Side-chain changes in a minibinder against bacterial acyl carrier protein

A serine at the start of a helix, between an aspartate and a leucine, is the signature residue of bacterial acyl carrier protein, where it bears the arm that holds growing fatty acids. This protein is our target, and the surface around that serine mixes acidic and hydrophobic side chains.

The target sequence is: MQAVISGQLNVDAAQVTPEAEFVKDLGADSLDIVELIMALEERFGIEIPDEQAEKIVNVGDVMRYIEKQLI

The starting binder, 90 residues long, is: SPERMRRTSLERIAARLAVYIMSIYRRLASEGANLEPVAREVGNIIAGKVAEVQAVLDAGADEAGERRAKEILRDMLHRALGLIEEQAAQ

Co-folded model of the target and the binder:
Amino acid sequence: MQAVISGQLNVDAAQVTPEAEFVKDLGADSLDIVELIMALEERFGIEIPDEQAEKIVNVGDVMRYIEKQLI
Amino acid sequence: SPERMRRTSLERIAARLAVYIMSIYRRLASEGANLEPVAREVGNIIAGKVAEVQAVLDAGADEAGERRAKEILRDMLHRALGLIEEQAAQ
Repeated sequence: MQAVISGQLNVDAAQVTPEAEFVKDLGADSLDIVELIMALEERFGIEIPDEQAEKIVNVGDVMRYIEKQLI
Repeated sequence: SPERMRRTSLERIAARLAVYIMSIYRRLASEGANLEPVAREVGNIIAGKVAEVQAVLDAGADEAGERRAKEILRDMLHRALGLIEEQAAQ
């Protein structure tokens, strides 16, 4: 997961912590977030509904959602 | 080919972004926002920007074309969501 996020957003993997906010800390705009969501869906074979995507603020939000989908 | 893969990827991104924008529109409308004053303009922005992306990709899906297409999509997102959010705040 960390590698997908750091690769999509062009940030160092060390910056990709659960507390890191995509917009405020990692410099993502909404297009970057949509692209990241699509990359994560493909990587993990899941779907992230738009209403869940709207609630995503930080890396931890994404991690928790994906973990729930893989159970 | 790299160009074909970029074209397919960018077409998927454009479609997904249009769906995402409209999902926000519908949610805010369902929550009571009166978005009718901007509905036509939002639709026109999305359709126009998707057409611009298609024209760029038809001219070539190399790295420069990809960069241009993403600039158009960022502009689509900012302008459409800007109208929706501004109208919803009234």

Every structure and every shift in binding described here comes from computation, with nothing measured. Each mutant is made from the best design so far, called the current lead, and compared with it.

Carrying L73K, the binder is predicted to attach to the target less firmly. In the starting design, L73 on binder helix 3 rests against the target's L31. The mutant has no reliable pose, so we can only infer that a charged lysine is a poor partner for that leucine. L73 stays.

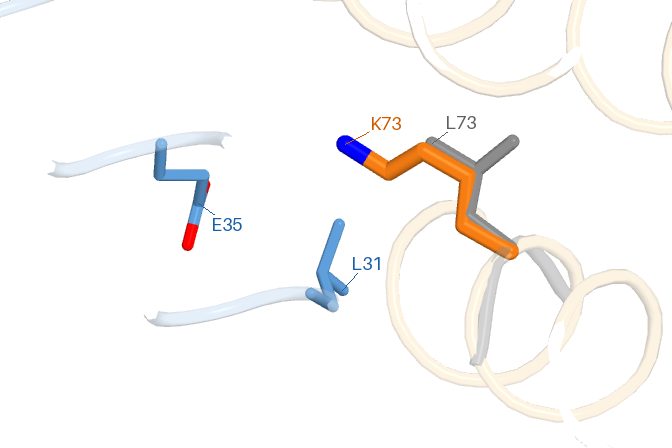
L73K laid onto the earlier design's pose, with the old side chain in gray, the new one in orange and target residues L31 and E35 in blue. Throughout, dashed lines are the polar contacts of just the one model drawn; the discussion ignores those that don't recur across predictions.

Judged against the current lead, the R16Q mutant's predicted hold on the target is far looser. R16, on binder helix 1, lies against target M38 and forms a salt bridge with target D50. Glutamine is shorter and neutral, so losing the charge pair is a likely cause, although the mutant cannot be placed with confidence. Arginine is kept.

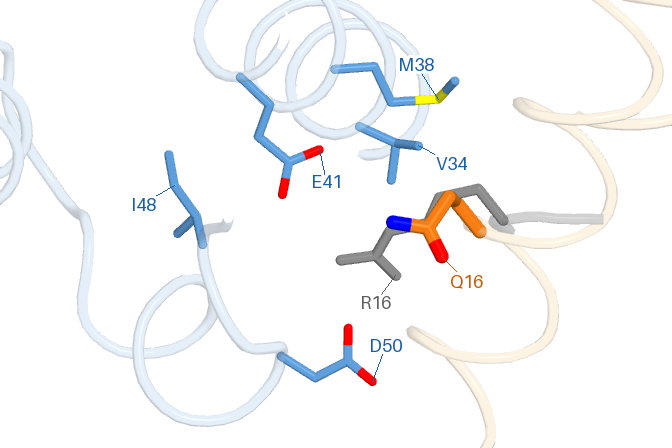
R16Q with target residues V34, M38, E41, I48 and D50.

For mutant S23R, computed affinity is lower than the current lead's. S23, on binder helix 1, touches target D50. An arginine beside an acid sounds attractive, but it also needs much more room. The mutant's pose is too uncertain to show what happens, and serine remains.

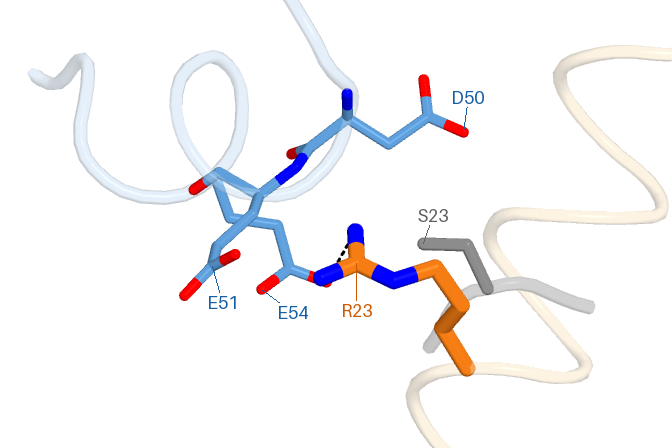
S23R with target residues D50, E51 and E54.

Modeling suggests that, upon V19S, the binder gains a great deal of affinity. The valine on helix 1 only grazes target D50, whereas serine donates a hydrogen bond to it. Binder Y20 gives up its contact with D50, but binder R16 gains three partners on the target: it leans on V34, pairs with E41 and hydrogen-bonds to the backbone of I48. A small hydroxyl group probably both suits the acid and lets the arginine settle in. This mutant becomes the current lead.

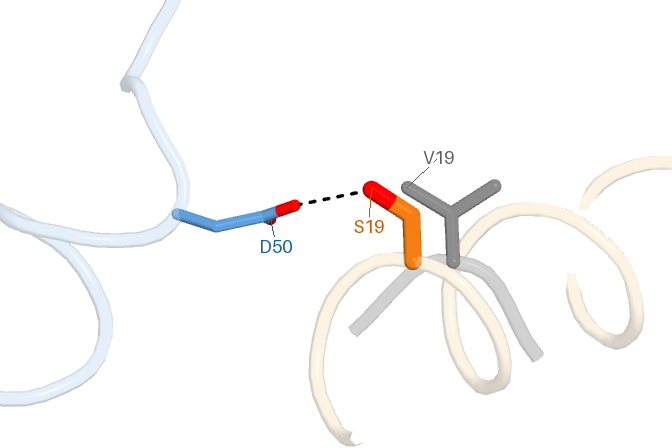
V19S with target residue D50.

I13L gives a better binder, by prediction. On helix 1, isoleucine touches target E35 and M38, while leucine keeps only E35. Meanwhile target L31 gains a contact with binder L17 and loses one with binder L73. Moving the side chain's branch away from the backbone may ease the fit, though this exchange of contacts does not clearly explain the gain. I13L is carried forward with V19S.

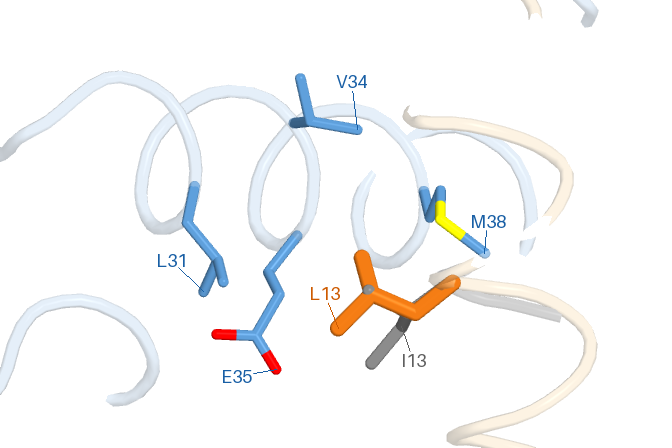
I13L with target residues L31, V34, E35 and M38.

As for R74G, this binder is expected to bind more loosely. R74, on helix 3, makes salt bridges with target D29 and D32 and lies against L31. Glycine loses both bridges and scarcely reaches L31. Binder L13 picks up a contact with L31, apparently too little to replace the charge pairs, and glycine may also destabilize the helix. R74 stays.

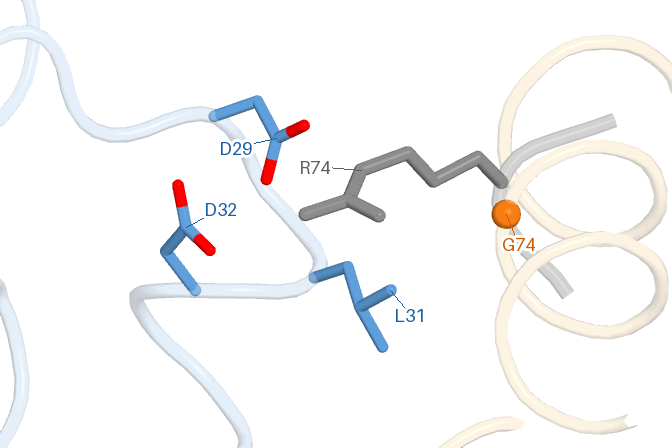
R74G with target residues D29, L31 and D32.

Carrying L77Q, the binder is predicted to attach more firmly. The leucine on helix 3 sits against target S30 and L31. Glutamine instead touches D29 and S30 and hydrogen-bonds to the S30 backbone. Binder L17 and Y20 now also reach S30, and binder L13 reaches L31, although L17 leaves target V34. The start of a helix exposes backbone groups that lack partners, which plausibly makes an amide useful here. The current lead is now V19S/I13L/L77Q.

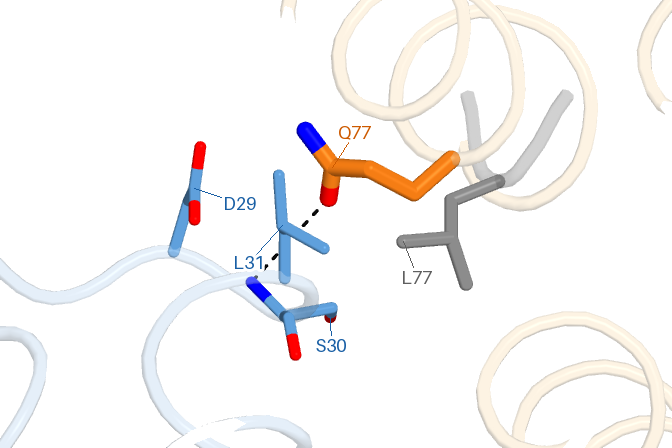
L77Q with target residues D29, S30 and L31.

Set against the current lead, the Y20L mutant's modeled hold is looser. From helix 1, the tyrosine spans target S30, V34, A53 and E54, while leucine reaches just V34 and D50. Binder L13 gains target V34, but binder L17 loses S30 and L31, and binder Q77 loses D29. Leucine seems unable to cover the surface that a broad ring does. Y20 is retained.

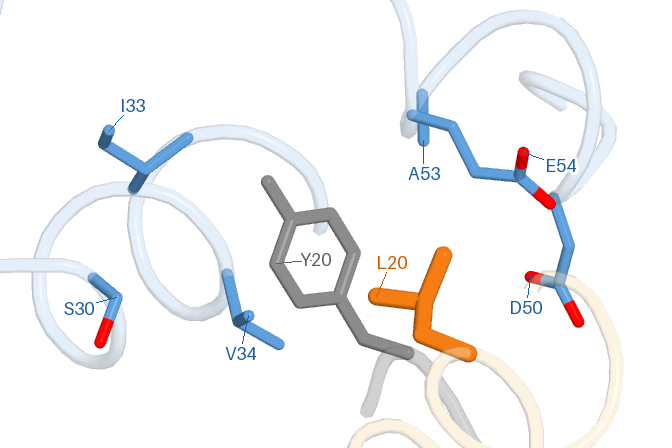
Y20L with target residues S30, I33, V34, D50, A53 and E54.

For mutant R16V, predicted affinity is far lower. Valine preserves the contacts with target V34 and M38 but forfeits the salt bridges to E41 and D50 and the hydrogen bond to the I48 backbone. Binder R12 pairs with E41 instead, without making up the loss. Together with R16Q, this suggests that the position needs arginine's reach and charge. The change is dropped.

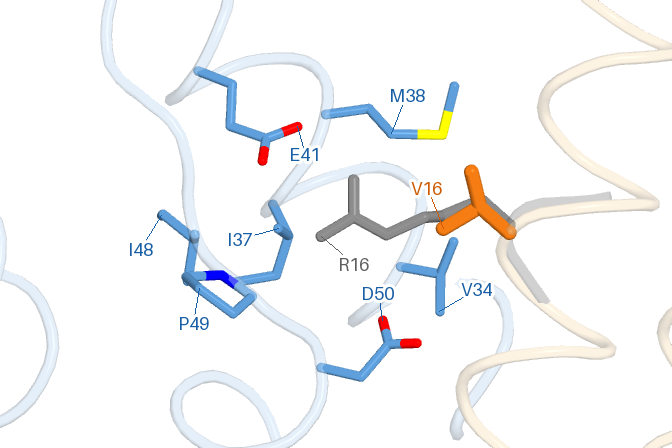
R16V with target residues V34, I37, M38, E41, I48, P49 and D50.

Modeling suggests that S23R, now made in the current lead, costs the binder much affinity. Here the serine hydrogen-bonds to target E54. Arginine trades that bond for contact with D50 and E51, forming a salt bridge with neither, and binder I24 loses its packing against E54. Having fared poorly in both backgrounds, arginine is probably too long to use the nearby acids. S23 stays.

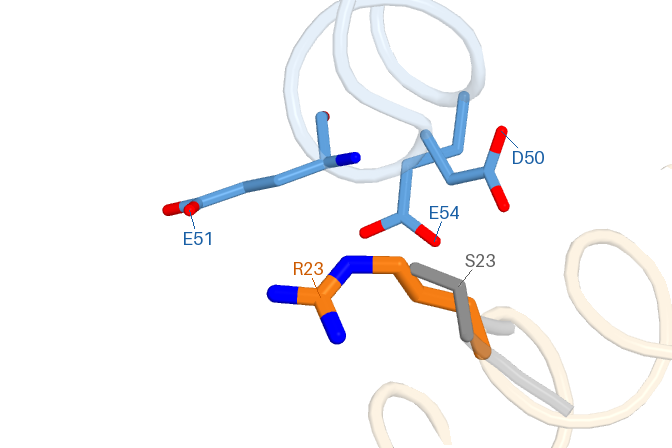
S23R with target residues D50, E51 and E54.

L13M gives a worse binder, as computed. Methionine touches target L31 and E35 just as leucine does, and binder Q77 even adds a hydrogen bond to target S30. The contacts do not explain the result, though methionine's flexible chain may cost more to hold still. Leucine is kept.

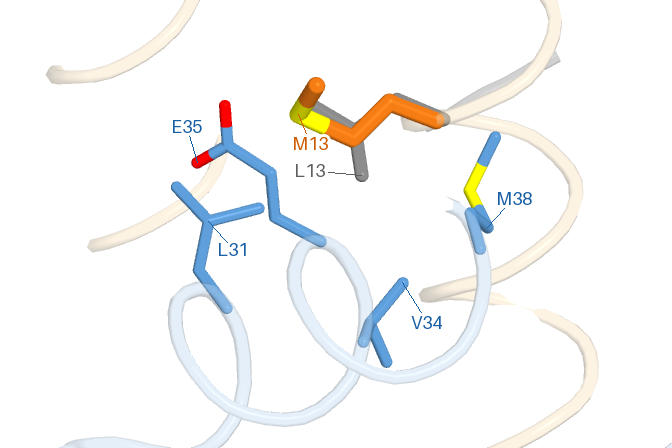
L13M with target residues L31, V34, E35 and M38.

As for Y20F, the mutant is expected to bind about as well as the current lead. Phenylalanine lacks only the hydroxyl of tyrosine and covers the same target residues, S30, V34, A53 and E54. The ring therefore appears to do the work. With no clear gain, tyrosine remains.

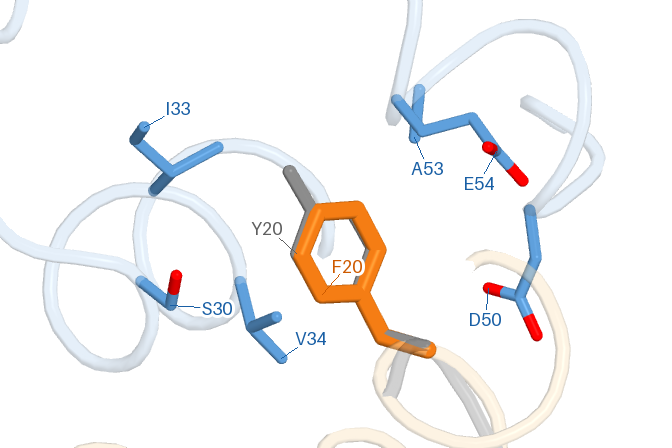
Y20F with target residues S30, I33, V34, D50, A53 and E54.

Carrying L17I, the binder is predicted to attach far less firmly. This helix 1 side chain moves from target S30 and L31 to L31 and V34. Around it, binder Y20 loses target S30, binder L73 loses the contact it had regained with L31, and binder Q77 loses D29. New contacts from binder Y20 and S23 to target D50, and a hydrogen bond from Q77 to the L31 backbone, do not compensate. Branching next to the backbone may push the binder out of register around S30. L17 stays.

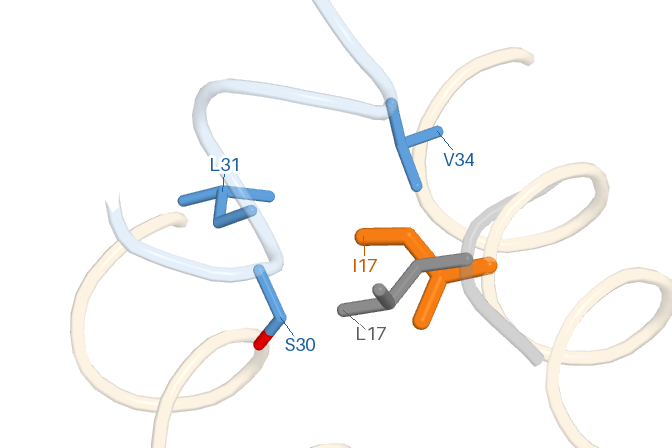
L17I with target residues S30, L31 and V34.

Compared with the current lead, the L13H mutant's computed hold is much looser. Histidine keeps contact with target E35, adds a hydrogen bond to it and touches M38, but lets go of L31. A rigid, polar ring is probably a poor substitute for leucine beside this hydrophobic patch, even with an extra hydrogen bond. The change is set aside.

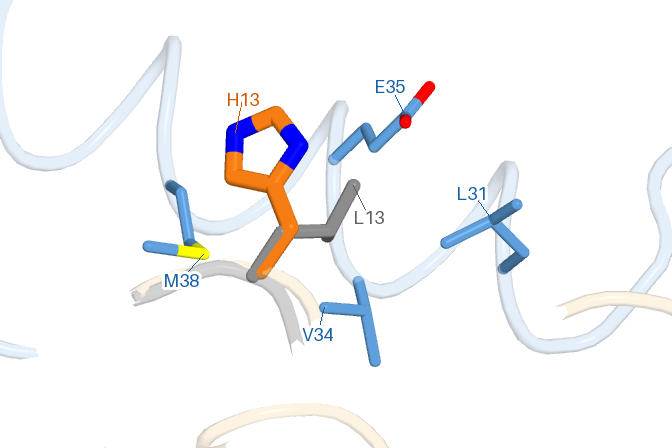
L13H with target residues L31, V34, E35 and M38.

For mutant Q77K, modeled affinity is far below the current lead's. Lysine still touches target S30 and hydrogen-bonds to it, but glutamine's bond to the backbone and its contact with D29 are gone. Binder L17 loses S30 and L31 and binder Y20 loses S30, while binder L13 gains target V34. The amide's fit to the backbone seems to matter more here than positive charge. Q77 is kept.

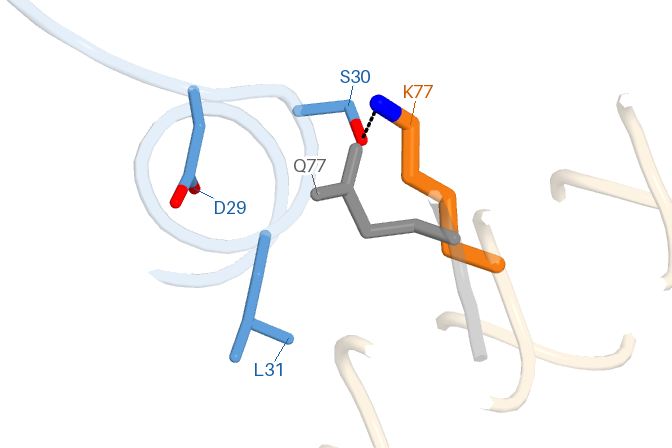
Q77K with target residues D29, S30 and L31.

Modeling suggests that, upon Y20T, the binder loses a great deal of affinity. Threonine retains only target V34, leaving the ring's contacts with S30, A53 and E54 unfilled. Binder L13 gains V34 and binder Q77 bonds to the backbone of target L31, but these apparently cannot replace the lost surface. The current lead stands.

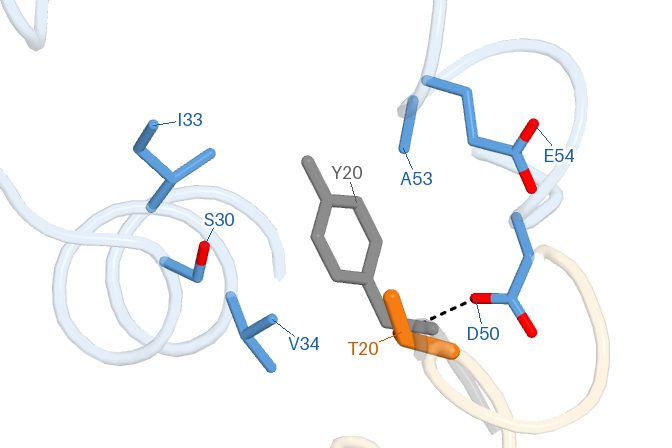
Y20T with target residues S30, I33, V34, D50, A53 and E54.

Y20S gives a worse binder, by prediction. Serine merely brushes target V34, D50 and E54. Binder L17 comes away from target S30 and L31, and binder Q77 from D29. In return, binder L13 reaches V34, binder S23 reaches D50, and Q77 bonds to the L31 backbone. The missing ring is again the likely cause, though the contacts do not explain why serine costs less than threonine. Y20 stays.

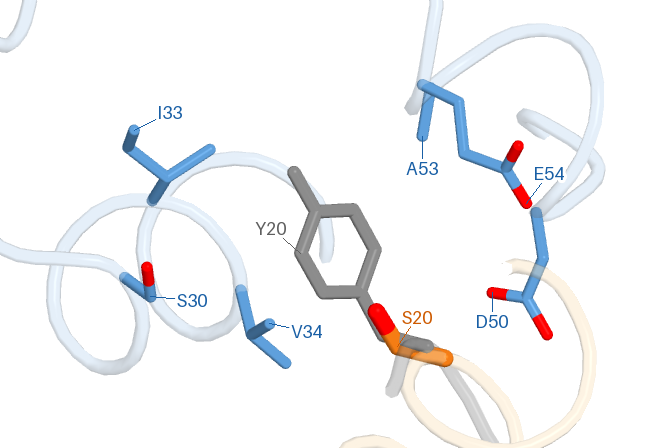
Y20S with target residues S30, I33, V34, D50, A53 and E54.

As for L73M, the mutant is expected to bind much like the current lead. Methionine rests on target L31 as leucine does, while binder L13 gains target V34 and binder Q77 bonds to the L31 backbone. Read alongside L73K, this suggests that the position needs hydrophobic character more than one exact shape. Leucine remains.

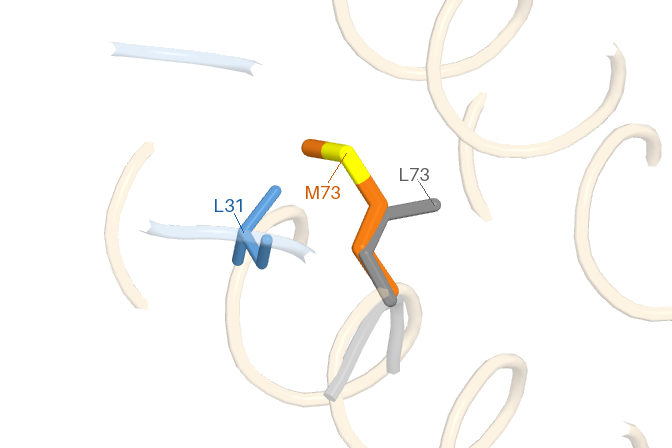
L73M with target residue L31.

The best design of the series is V19S/I13L/L77Q, which has a confidently modeled interface and is predicted to bind far better than the starting design.

Its sequence is: SPERMRRTSLERLAARLASYIMSIYRRLASEGANLEPVAREVGNIIAGKVAEVQAVLDAGADEAGERRAKEILRDMQHRALGLIEEQAAQ

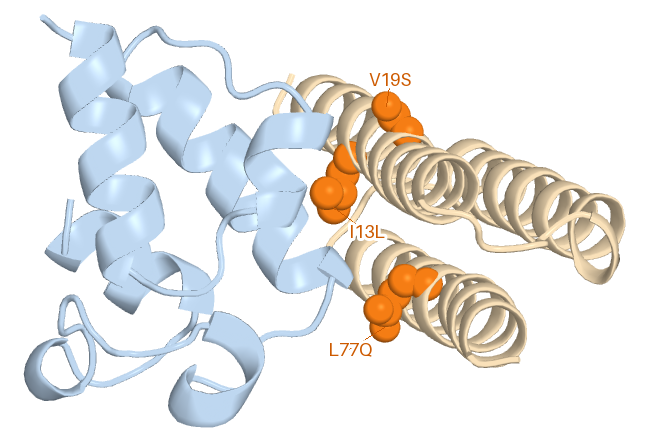
The whole final complex, with the target in pale blue, the binder in pale orange and the side chains changed by V19S/I13L/L77Q as orange spheres.

Against this target, the predictions favor a closely fitted hydrophobic center ringed by well-placed polar groups. At the center, they prefer leucines at binder positions 13 and 17 against target L31, leucine or methionine at 73, and an aromatic ring at 20 spanning target S30, V34, A53 and E54. Around it, they favor arginine at binder position 16 for target E41 and D50, and at 74 for target D29 and D32. Serines at binder positions 19 and 23 supply hydrogen bonds to target D50 and E54, and glutamine at 77 meets the target's S30 backbone. Binder I24 and R27 also engage target E54, and binder K70 pairs with target E35, but these positions are untested.

The predictions disfavor shortening the arginines at 16 and 74, removing the ring at 20, putting isoleucine at 13 or 17, and putting methionine or histidine at 13. They also disfavor arginine at 23 and lysine at 73 or 77. Acidic as the target is, positive charge appears to help only where the side chain can meet an acid without displacing a better contact.